# Tuning an antibody Fv against a DUF3846 protein

The target is a DUF3846 domain-containing protein from Eubacteriales. All structures and binding effects described here come from computation, and none has been measured in a laboratory.

Target sequence: MKDEKIKVLALLPMELPKEIELDNTLEAMQKFVDGNIECLTFYDSGSEVILVCNDEGKLLGLPLNRPLWDGADVLAGPGFLAGCDSEGNLTSLPQSAMDFYKEKFRAFIIEI

Starting design: VH: QVQLQESGPGLVKPSETLSLTCTVSGFPVNSRSIHWVRQAPGKGLEWLGVITSTGREIYNTPFTSRLTISVDTSKNQFSLKLSSVTAADTAVYYCARSQSSVISHWGQGTLVTVSS VL: EIVLTQSPDFQSVTPKEKVTITCRASQSVGKLLHWYQQKPDQSPKLLIKHASILESGIPSRFSGSGSGTDFTLTINSLEAEDAATYYCQQYFRTPLTFGQGTKLEIK

The two are predicted to dock like this:
Amino acid sequence: MKDEKIKVLALLPMELPKEIELDNTLEAMQKFVDGNIECLTFYDSGSEVILVCNDEGKLLGLPLNRPLWDGADVLAGPGFLAGCDSEGNLTSLPQSAMDFYKEKFRAFIIEI
Amino acid sequence: QVQLQESGPGLVKPSETLSLTCTVSGFPVNSRSIHWVRQAPGKGLEWLGVITSTGREIYNTPFTSRLTISVDTSKNQFSLKLSSVTAADTAVYYCARSQSSVISHWGQGTLVTVSS
Amino acid sequence: EIVLTQSPDFQSVTPKEKVTITCRASQSVGKLLHWYQQKPDQSPKLLIKHASILESGIPSRFSGSGSGTDFTLTINSLEAEDAATYYCQQYFRTPLTFGQGTKLEIK
């Protein structure tokens, strides 16, 4: 069953990762990333974790956020990490994953 | 299935405005970025600009004063207008769709010749 | 703006040979570098995305590698149908840019 709100890890350019609550709706997610969403899958924490970000962030020239996958890609603009259930629905990020990615994404890109 | 098709006049006189449409199907209009790319005969590919899914327009620098990209959601059409054309604007014009930071679907292209 | 320089501009090749095409960016594009194939009178066709990921339906003889500024497209065991012009393209920053192209001909 889909919760009305989920706890996610917000990744904002030039900011440390931050736990927030977000309405579990497409509209709220699109507003957060300022555009269409893109879902990227991570397994580093031992469970499936979804990074939700702006599909058009690089076209829009949004501030660079973090390198992904050892620099294979770069996140531009706001994004957030959420959990995923067996049916592909976004869920709250488990606390163990929350703690793991707070450390993993502690460093961010500084644009000068 | 994703389809894009360019249409417009094949011949345009110098100093006039080149006007093209790109009719799309197989995806919601305003759900993806649509790019315009051209290729002069025997030459390489040149990116002209893009309209994002939210209606923002980004143009390549040489074209900012002459190029307009727009969308008509009721017709599933994107448009390109290039004003004050010269023979240097003779090219095949493509519209193309991107997703996840890659352009993956292209129209067939339409040749526009600028000639007196 | 980010300039992409391909090498070689042109190469005449024999079927079954290995072909290597390079693309050098004037500044880092990470892995946001894509490869397209264009046959005469056809639209460009995506071959390799994100430097090394093969697009669905593309033969496994095509591969890509690289990161940052130096990228390579490789065709292992060239086939006659691979005669085409190949372009690299960066999606790191607008304006999006293409390399000047590499034309491969058979024989």
């Amino acid at each position: 069953m889909k919760d009305e709100k989920i706890k996610v890890l917000a990744l904002l350019p030039m900011e440390l990762p931050k736990e927030i609550e977000l309405d579990n709706t497409l509209e709220a997610m699109q507003k957060f990333v300022d555009g269409n969403i893109e879902c990227l899958t991570f397994y580093d924490s031992g469970s499936e974790v979804i990074l939700v970000c702006n599909d058009e962030g690089k076209l829009l020239g949004l501030p660079l956020n973090r390198p992904l996958w050892d620099g294979a890609d770069v996140l531009a603009g706001p994004g957030f990490l959420a959990g995923c259930d067996s049916e592909g629905n976004l869920t709250s990020l488990p606390q163990s994953a929350m703690d793991f990615y707070k450390e993993k994404f502690r460093a961010f890109i500084i644009e000068i | 299935q994703v389809q894009l098709q360019e249409s417009g006049p094949g011949l345009v006189k110098p100093s006039e405005t080149l006007s093209l449409t790109c009719t799309v199907s197989g995806f919601p209009v305003n759900s993806r970025s649509i790019h315009w790319v051209r290729q002069a005969p025997g030459k390489g590919l040149e990116w002209l600009g893009v309209i994002t899914s939210t209606g923002r327009e980004i143009y390549n620098t040489p074209f900012t004063s002459r190029l307009t990209i727009s969308v008509d959601t009721s017709k599933n059409q994107f448009s390109l207008k290039l004003s004050s054309v010269t023979a240097a604007d003779t090219a095949v014009y493509y519209c193309a769709r991107s997703q996840s930071s890659v352009i993956s679907h292209w129209g067939q292209g339409t040749l526009v010749t600028v000639s007196s | 703006e980010i300039v992409l320089t391909q090498s070689p501009d042109f190469q005449s090749v024999t079927p079954k040979e290995k072909v290597t095409i390079t693309c050098r960016a004037s500044q880092s594009v990470g892995k946001l570098l894509h490869w397209y194939q264009q046959k005469p009178d056809q639209s460009p066709k995506l071959l390799i995305k994100h430097a090394s990921i093969l697009e669905s339906g593309i033969p496994s003889r095509f591969s890509g590698s690289g990161s940052g500024t130096d990228f390579t497209l490789t065709i292992n065991s060239l086939e006659a149908e691979d005669a085409a012009t190949y372009y690299c393209q960066q999606y790191f920053r607008t304006p999006l840019t293409f390399g000047q192209g590499t034309k491969l001909e058979i024989k």

Numbering runs sequentially along each chain and follows no antibody scheme.

The starting Fv surrounds L59, a leucine on a target helix, with VH H35 and V50 and VL Y91, T94 and L96. VH S33 and S53 hydrogen-bond to E56 in a target loop, with S53 also reaching target N36, while VH S100 and S101 bond to target E38 and K58, respectively. VL K31, L32 and F92 cover the target strand from A72 to V74. Each trial is built on and compared with the template, meaning the best design so far.

## 1. VH T52K

VH T52, in CDR-H2, rests against target E56 and is changed to lysine. Predicted binding is much weaker, and the template stays.

The variant has no reliable modelled pose, so its contacts cannot be read. A positive charge beside a glutamate looks attractive, but the long side chain may not fit where the compact threonine sits.

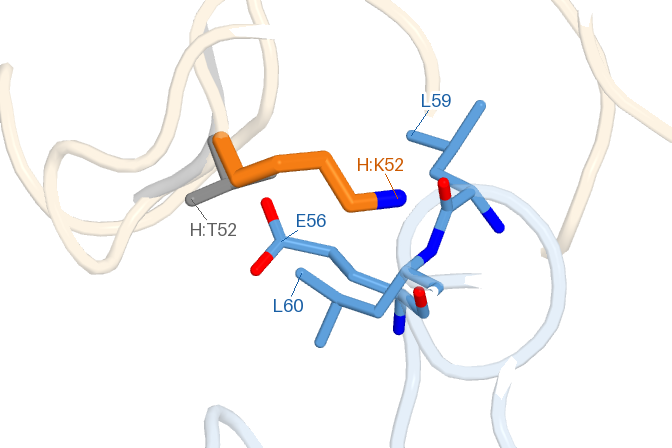
VH T52K laid onto the template's pose, with the old side chain in gray, the new one in orange and target E56, L59 and L60 in blue. Dashes in these pictures mark polar contacts in a single prediction; the discussion ignores those that don't recur across predictions.

## 2. VL Y91F

VL Y91, in CDR-L3, touches target L59, and the change removes only its hydroxyl. The modelled interaction gets stronger, so F91 enters the template.

The ring still meets L59, and a backbone hydrogen bond appears between VL K31 and target A72. A fully nonpolar ring probably suits the leucine better, since a hydroxyl is costly to bury without a partner.

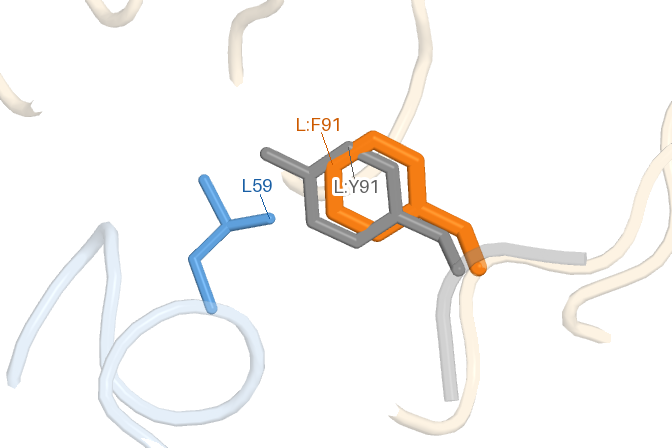
VL Y91F beside target L59.

## 3. VH T54Q and VL G30Y

VH T54, in CDR-H2, only grazes target E56, and VL G30, in CDR-L1, hardly reaches target G71 and A72. With glutamine and tyrosine in their places, the design is predicted to bind better, and both are kept.

VH Q54 lies against target G35 and N36 and hydrogen-bonds to the latter. VL Y30 covers target P67, G71 and V74, while VL K31 trades its bond to A72 for bonds to the target backbone at D70 and G71. Both larger side chains plausibly use previously uncovered surface, though this trial cannot divide the credit.

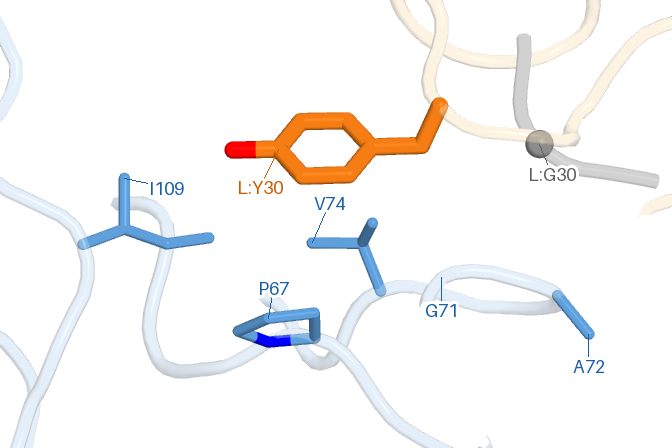
VL G30Y with target P67, G71, A72, V74 and I109.

## 4. VH S53T, VL K31G and VL T94V

VH S53 hydrogen-bonds to target N36 and E56, VL K31 contacts the target from D70 to A72, and VL T94 touches target L59. Changing all three leaves predicted binding about the same, and none is adopted.

VH T53 keeps the hydrogen bonds and adds packing against E56, VL G31 keeps the backbone bond to G71, and VL V94 still meets L59. The lysine's other contacts disappear, as does the packing of VH Q54. The changes may each be neutral, or they may offset one another.

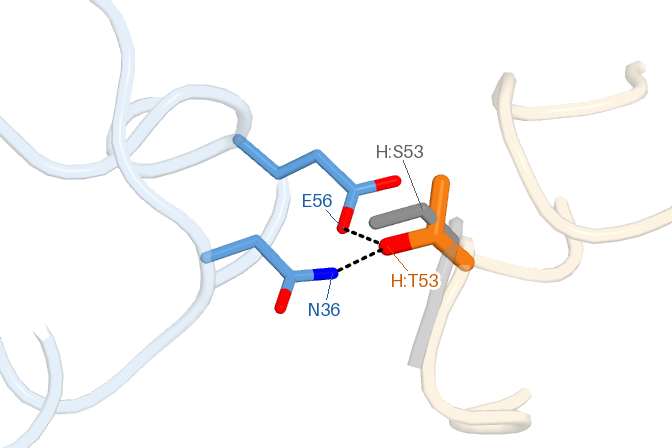
VH S53T with target N36 and E56.

## 5. VL F91L, R93K and T94S

In CDR-L3, VL F91 and T94 flank target L59, and VL R93 forms a salt bridge with target E111. The triple variant is expected to be a much weaker binder and is set aside.

VL K93 retains the salt bridge and touches target L64. VL L91 still reaches L59, but S94 only brushes it and VL L96 loses contact. Each change looks conservative, yet together they probably loosen the enclosure around the target leucine.

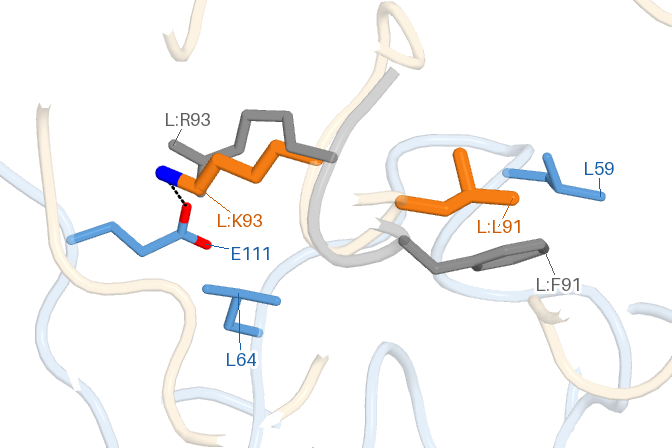
VL R93K and F91L with target L59, L64 and E111.

## 6. VL F91W

The ring of VL F91, against target L59, is enlarged to an indole. The modelled interaction gets weaker, and phenylalanine stays.

VL W91 touches both K58 and L59 on the target, but VH V50 loses L59 and VH S100 loses its bond to target E38. The extra bulk seems to gain a local contact at the expense of the VH fit.

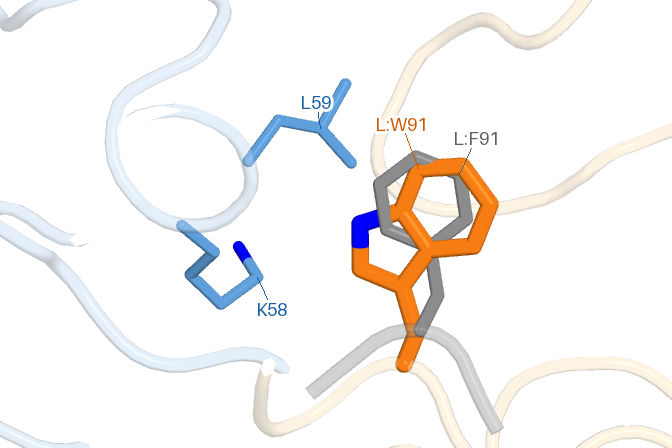
VL F91W beside target K58 and L59.

## 7. VH H35P, VL Y30N and VL K31Y

VH H35, in CDR-H1, borders target L59. VL Y30 covers target P67, G71 and V74, and VL K31 holds the target from D70 to A72. With all three replaced, the design is predicted to bind far worse, and the template stands.

No dependable pose emerges. Proline could distort the backbone beside L59, and asparagine gives up a broad ring, but neither can be singled out.

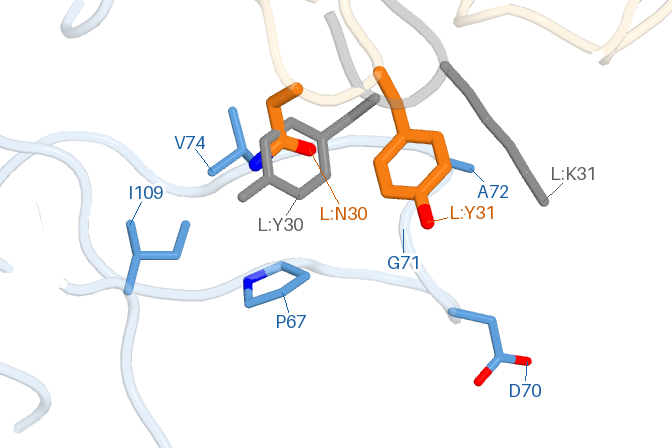
VL Y30N and K31Y with target P67, D70, G71, A72, V74 and I109.

## 8. VL K31G and T94V

These changes from trial 4 return without VH S53T. VL K31 bonds to the target backbone at D70 and G71, and VL T94 touches target L59. Predicted binding is essentially unchanged, so the template remains.

VL G31 preserves the bond to G71 and V94 preserves the contact with L59. A backbone bond needs no side chain, which may explain why the lysine seems dispensable, and valine closely matches threonine in shape.

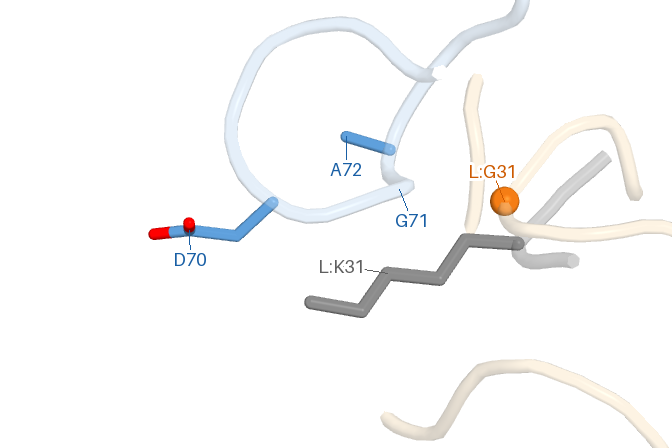
VL K31G with target D70, G71 and A72.

## 9. VL Y30I

VL Y30, lying across target P67, G71 and V74, becomes isoleucine. The modelled interaction gets much weaker, and the change is dropped.

VL I30 touches target G71, D73 and V74 but misses P67. VL K31 also loses its bond to target D70, and VL L32 loses V74. Hydrophobicity alone appears insufficient here: the reach and flat face of tyrosine probably matter, as aromatic rings pair well with proline.

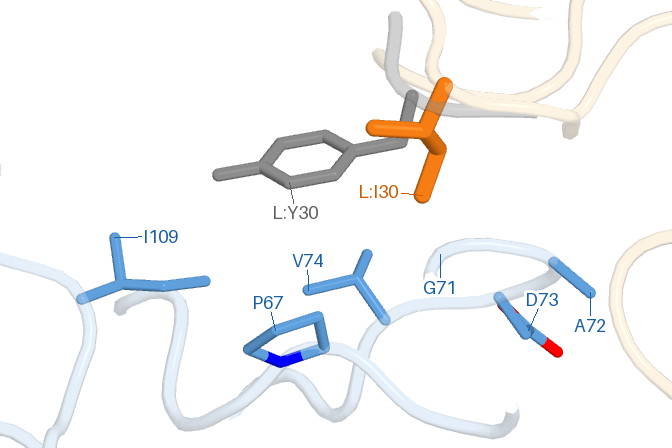
VL Y30I with target P67, G71, A72, D73, V74 and I109.

## 10. VH S53T

VH S53, which hydrogen-bonds to target N36 and E56, is now changed alone. The variant is predicted to bind about as well as the template, which keeps its serine.

Threonine makes the same bonds and adds packing against E56. The shared hydroxyl and backbone likely do the work, with the extra methyl simply tolerated.

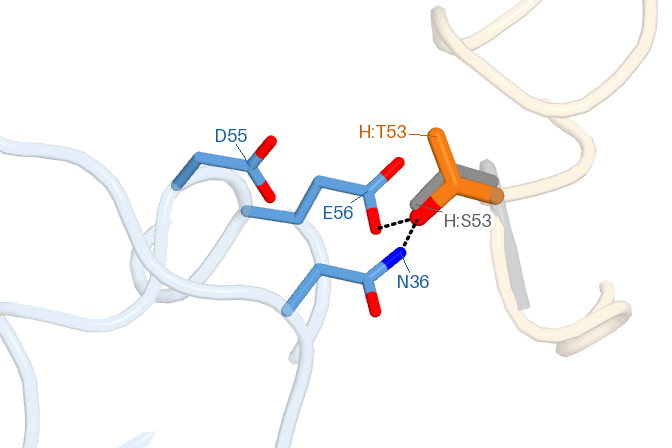
VH S53T with target N36, D55 and E56.

## 11. VH T52N, VL Y30Q and VL L32W

In the template, VH T52 touches target E56 and L60, VL Y30 covers target P67, G71 and V74, and VL L32 sits against target K58, D73 and V74. Predicted binding is far weaker after these changes, and all are discarded.

The pose is too uncertain to interpret. VH 52 and VL 30 are each already sensitive to a single change, and tryptophan may add crowding at VL 32.

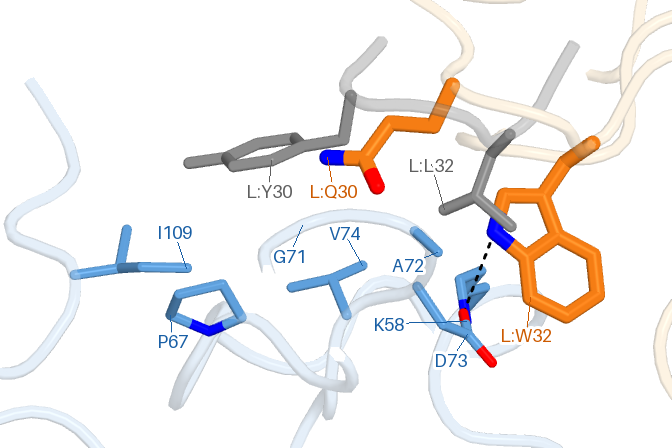
VL L32W and Y30Q with target K58, P67, G71 to V74 and I109.

## 12. VH R56D, VH S98R and VL F91M

VH R56 leans on target L60, VH S98 in CDR-H3 scarcely reaches target L59, and VL F91 lies against that leucine. The variant is expected to be a far weaker binder, and the template holds.

VH D56 still touches L60, and VH R98 meets L59 and forms salt bridges with target D55 and E56. However, VL M91 only skims L59, VH V50 loses it, and VH S33 loses its bond to E56. The new charge pairs apparently cannot compensate for a disturbed core.

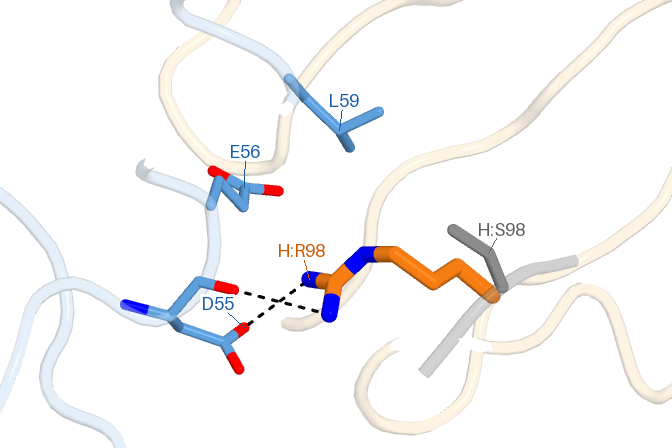
VH S98R with target D55, E56 and L59.

## 13. VL L32G

This change removes the VL L32 side chain from its place against target K58, D73 and V74. The design is predicted to bind much worse, so leucine stays.

Glycine makes no lasting contact, VH S101 loses its bond to K58, and VH Q54 loses its packing. The leucine probably braces the interface by spanning the target's helix and strand, and glycine may also loosen CDR-L1.

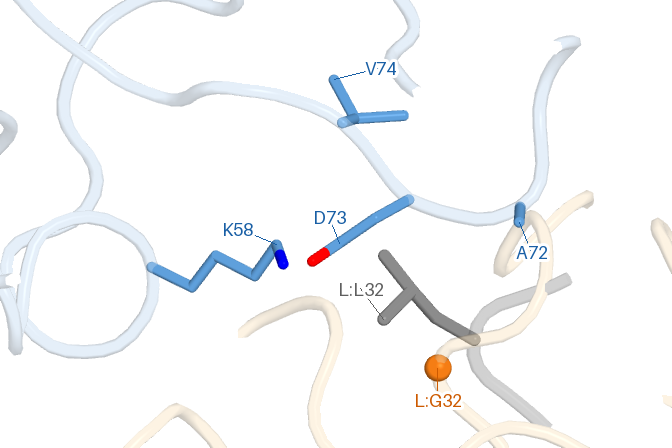
VL L32G with target K58, A72, D73 and V74.

## 14. VH H35F, VH S98M and VL T94E

All three positions face target L59, VH H35 and VL T94 closely and VH S98 only faintly. The modelled interaction gets far weaker, and nothing is carried forward.

VH F35 and M98 both meet L59, but VL E94 hardly does. VH V50 loses the leucine, and VH S100 loses its bond to target E38. Crowding from VH and a carboxylate beside a nonpolar residue are both plausible causes.

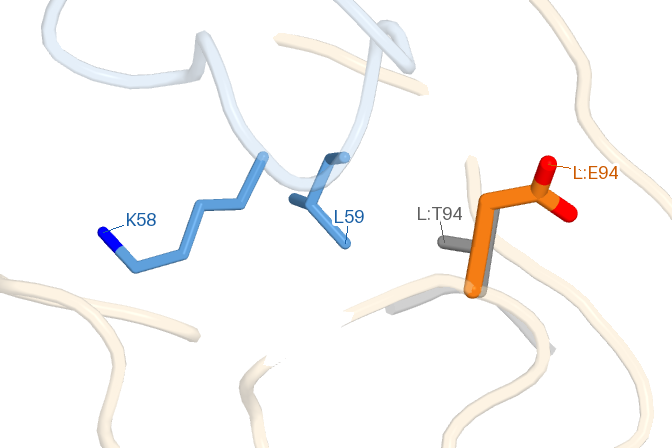
VL T94E beside target K58 and L59.

## 15. VH S33K, VH S100Y and VL F92L

VH S33 and S100 hydrogen-bond to target E56 and E38, respectively, and VL F92 rests on target L64 and V74. Predicted binding holds roughly level, and the template is retained.

VH K33 lies along target D55, E56 and L59, VH Y100 only grazes E38, and VL L92 keeps both hydrophobic contacts. VH T52 gains a bond to E56 and VL Y30 reaches target I109, which may offset the lost serine bonds.

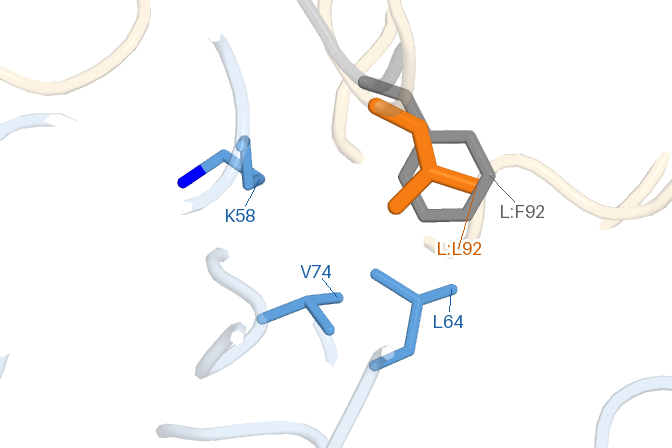
VL F92L with target K58, L64 and V74.

## 16. VH T52R and VL K31L

VH T52 touches target E56 and L60, while VL K31 contacts the target from D70 to A72. With arginine and leucine there, predicted binding is much weaker, and the pair is rejected.

VL L31 keeps most of the lysine's contacts. VH R52 forms a salt bridge with target D55, but its neighbor S53 loses its bonds to target N36 and E56. In light of trial 1, the likelier cause is a long side chain at VH 52 disrupting this polar network.

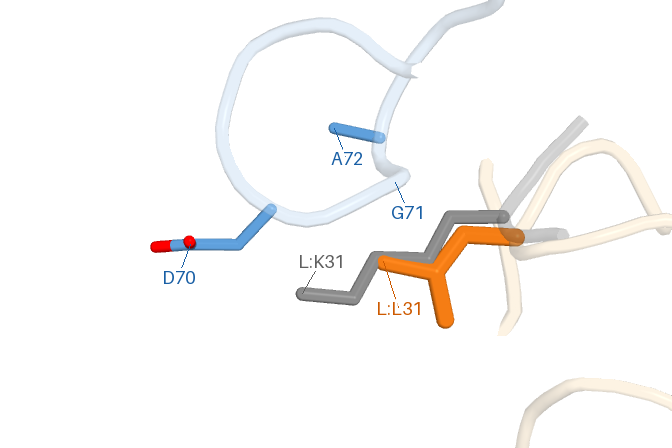
VL K31L with target D70, G71 and A72.

## 17. VH S53T, VH S101N and VL K31G

VH S53 bonds to target N36 and E56, VH S101 to target K58, and VL K31 to the target backbone at D70 and G71. This combination is expected to be a stronger binder and becomes the template.

VH T53 keeps its bonds and adds packing against E56, and VL G31 bonds to the backbone of target A72. VH N101 only brushes target E38, D55 and K58, while VH S100 loses its bond to E38 and VH Q54 its packing. The contacts do not explain the gain. VH S101N is the one change absent from the earlier neutral trials, but it is not tested alone.

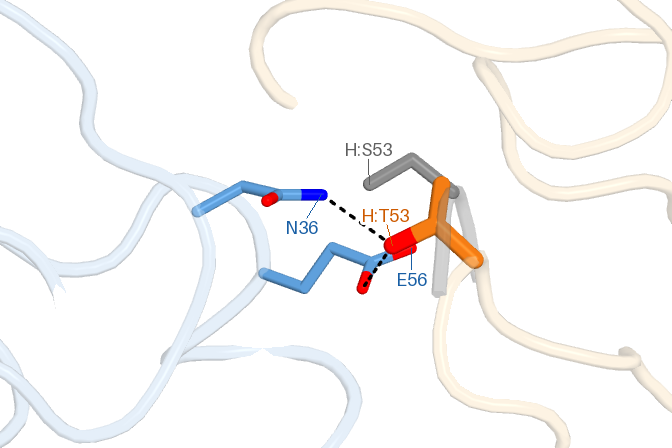
VH S53T beside target N36 and E56.

## The final design

The best design is that of trial 17, carrying VH S53T, T54Q and S101N and VL G30Y, K31G and Y91F. It is predicted to bind far better than the starting Fv, and its interface is modelled with confidence.

Final design: VH: QVQLQESGPGLVKPSETLSLTCTVSGFPVNSRSIHWVRQAPGKGLEWLGVITTQGREIYNTPFTSRLTISVDTSKNQFSLKLSSVTAADTAVYYCARSQSNVISHWGQGTLVTVSS VL: EIVLTQSPDFQSVTPKEKVTITCRASQSVYGLLHWYQQKPDQSPKLLIKHASILESGIPSRFSGSGSGTDFTLTINSLEAEDAATYYCQQFFRTPLTFGQGTKLEIK

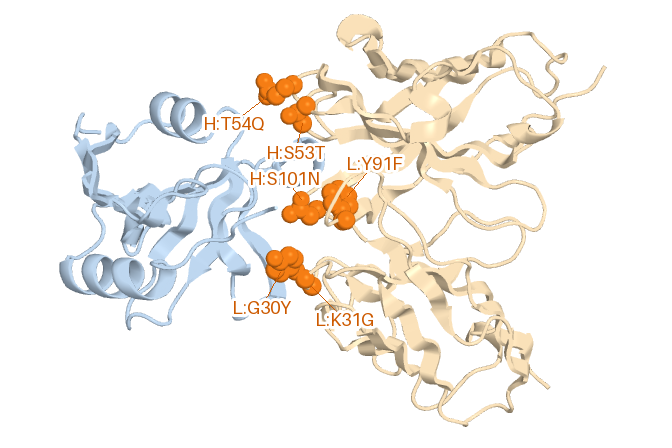
The whole final complex, with the target in pale blue, the binder in pale orange and the side chains that differ from the start as orange spheres.

## What this target wants from a binder

The predictions favor a snug, largely nonpolar pocket around target L59, built from VH H35 and V50 and VL F91 and T94. Phenylalanine suits VL 91 better than tyrosine or tryptophan, and valine appears acceptable at VL 94. At target E56 and N36, they favor compact polar residues: threonine at VH 52 and serine or threonine at VH 53.

Along the target surface from P67 to V74, the preferred residues are tyrosine at VL 30, leucine at VL 32, which also meets target K58, and a hydrophobic side chain at VL 92. VL 31 bonds through its backbone and can be glycine. The contact of VH R56 with target L60 and the salt bridge from VL R93 to target E111 persist, though neither is tested alone.

The predictions argue against long charged side chains at VH 52, swapping the VL 30 ring for isoleucine, removing the VL 32 side chain, and combinations that crowd or hollow out the L59 pocket. They favor preserving the fit around target L59 and E56 over adding salt bridges at its expense.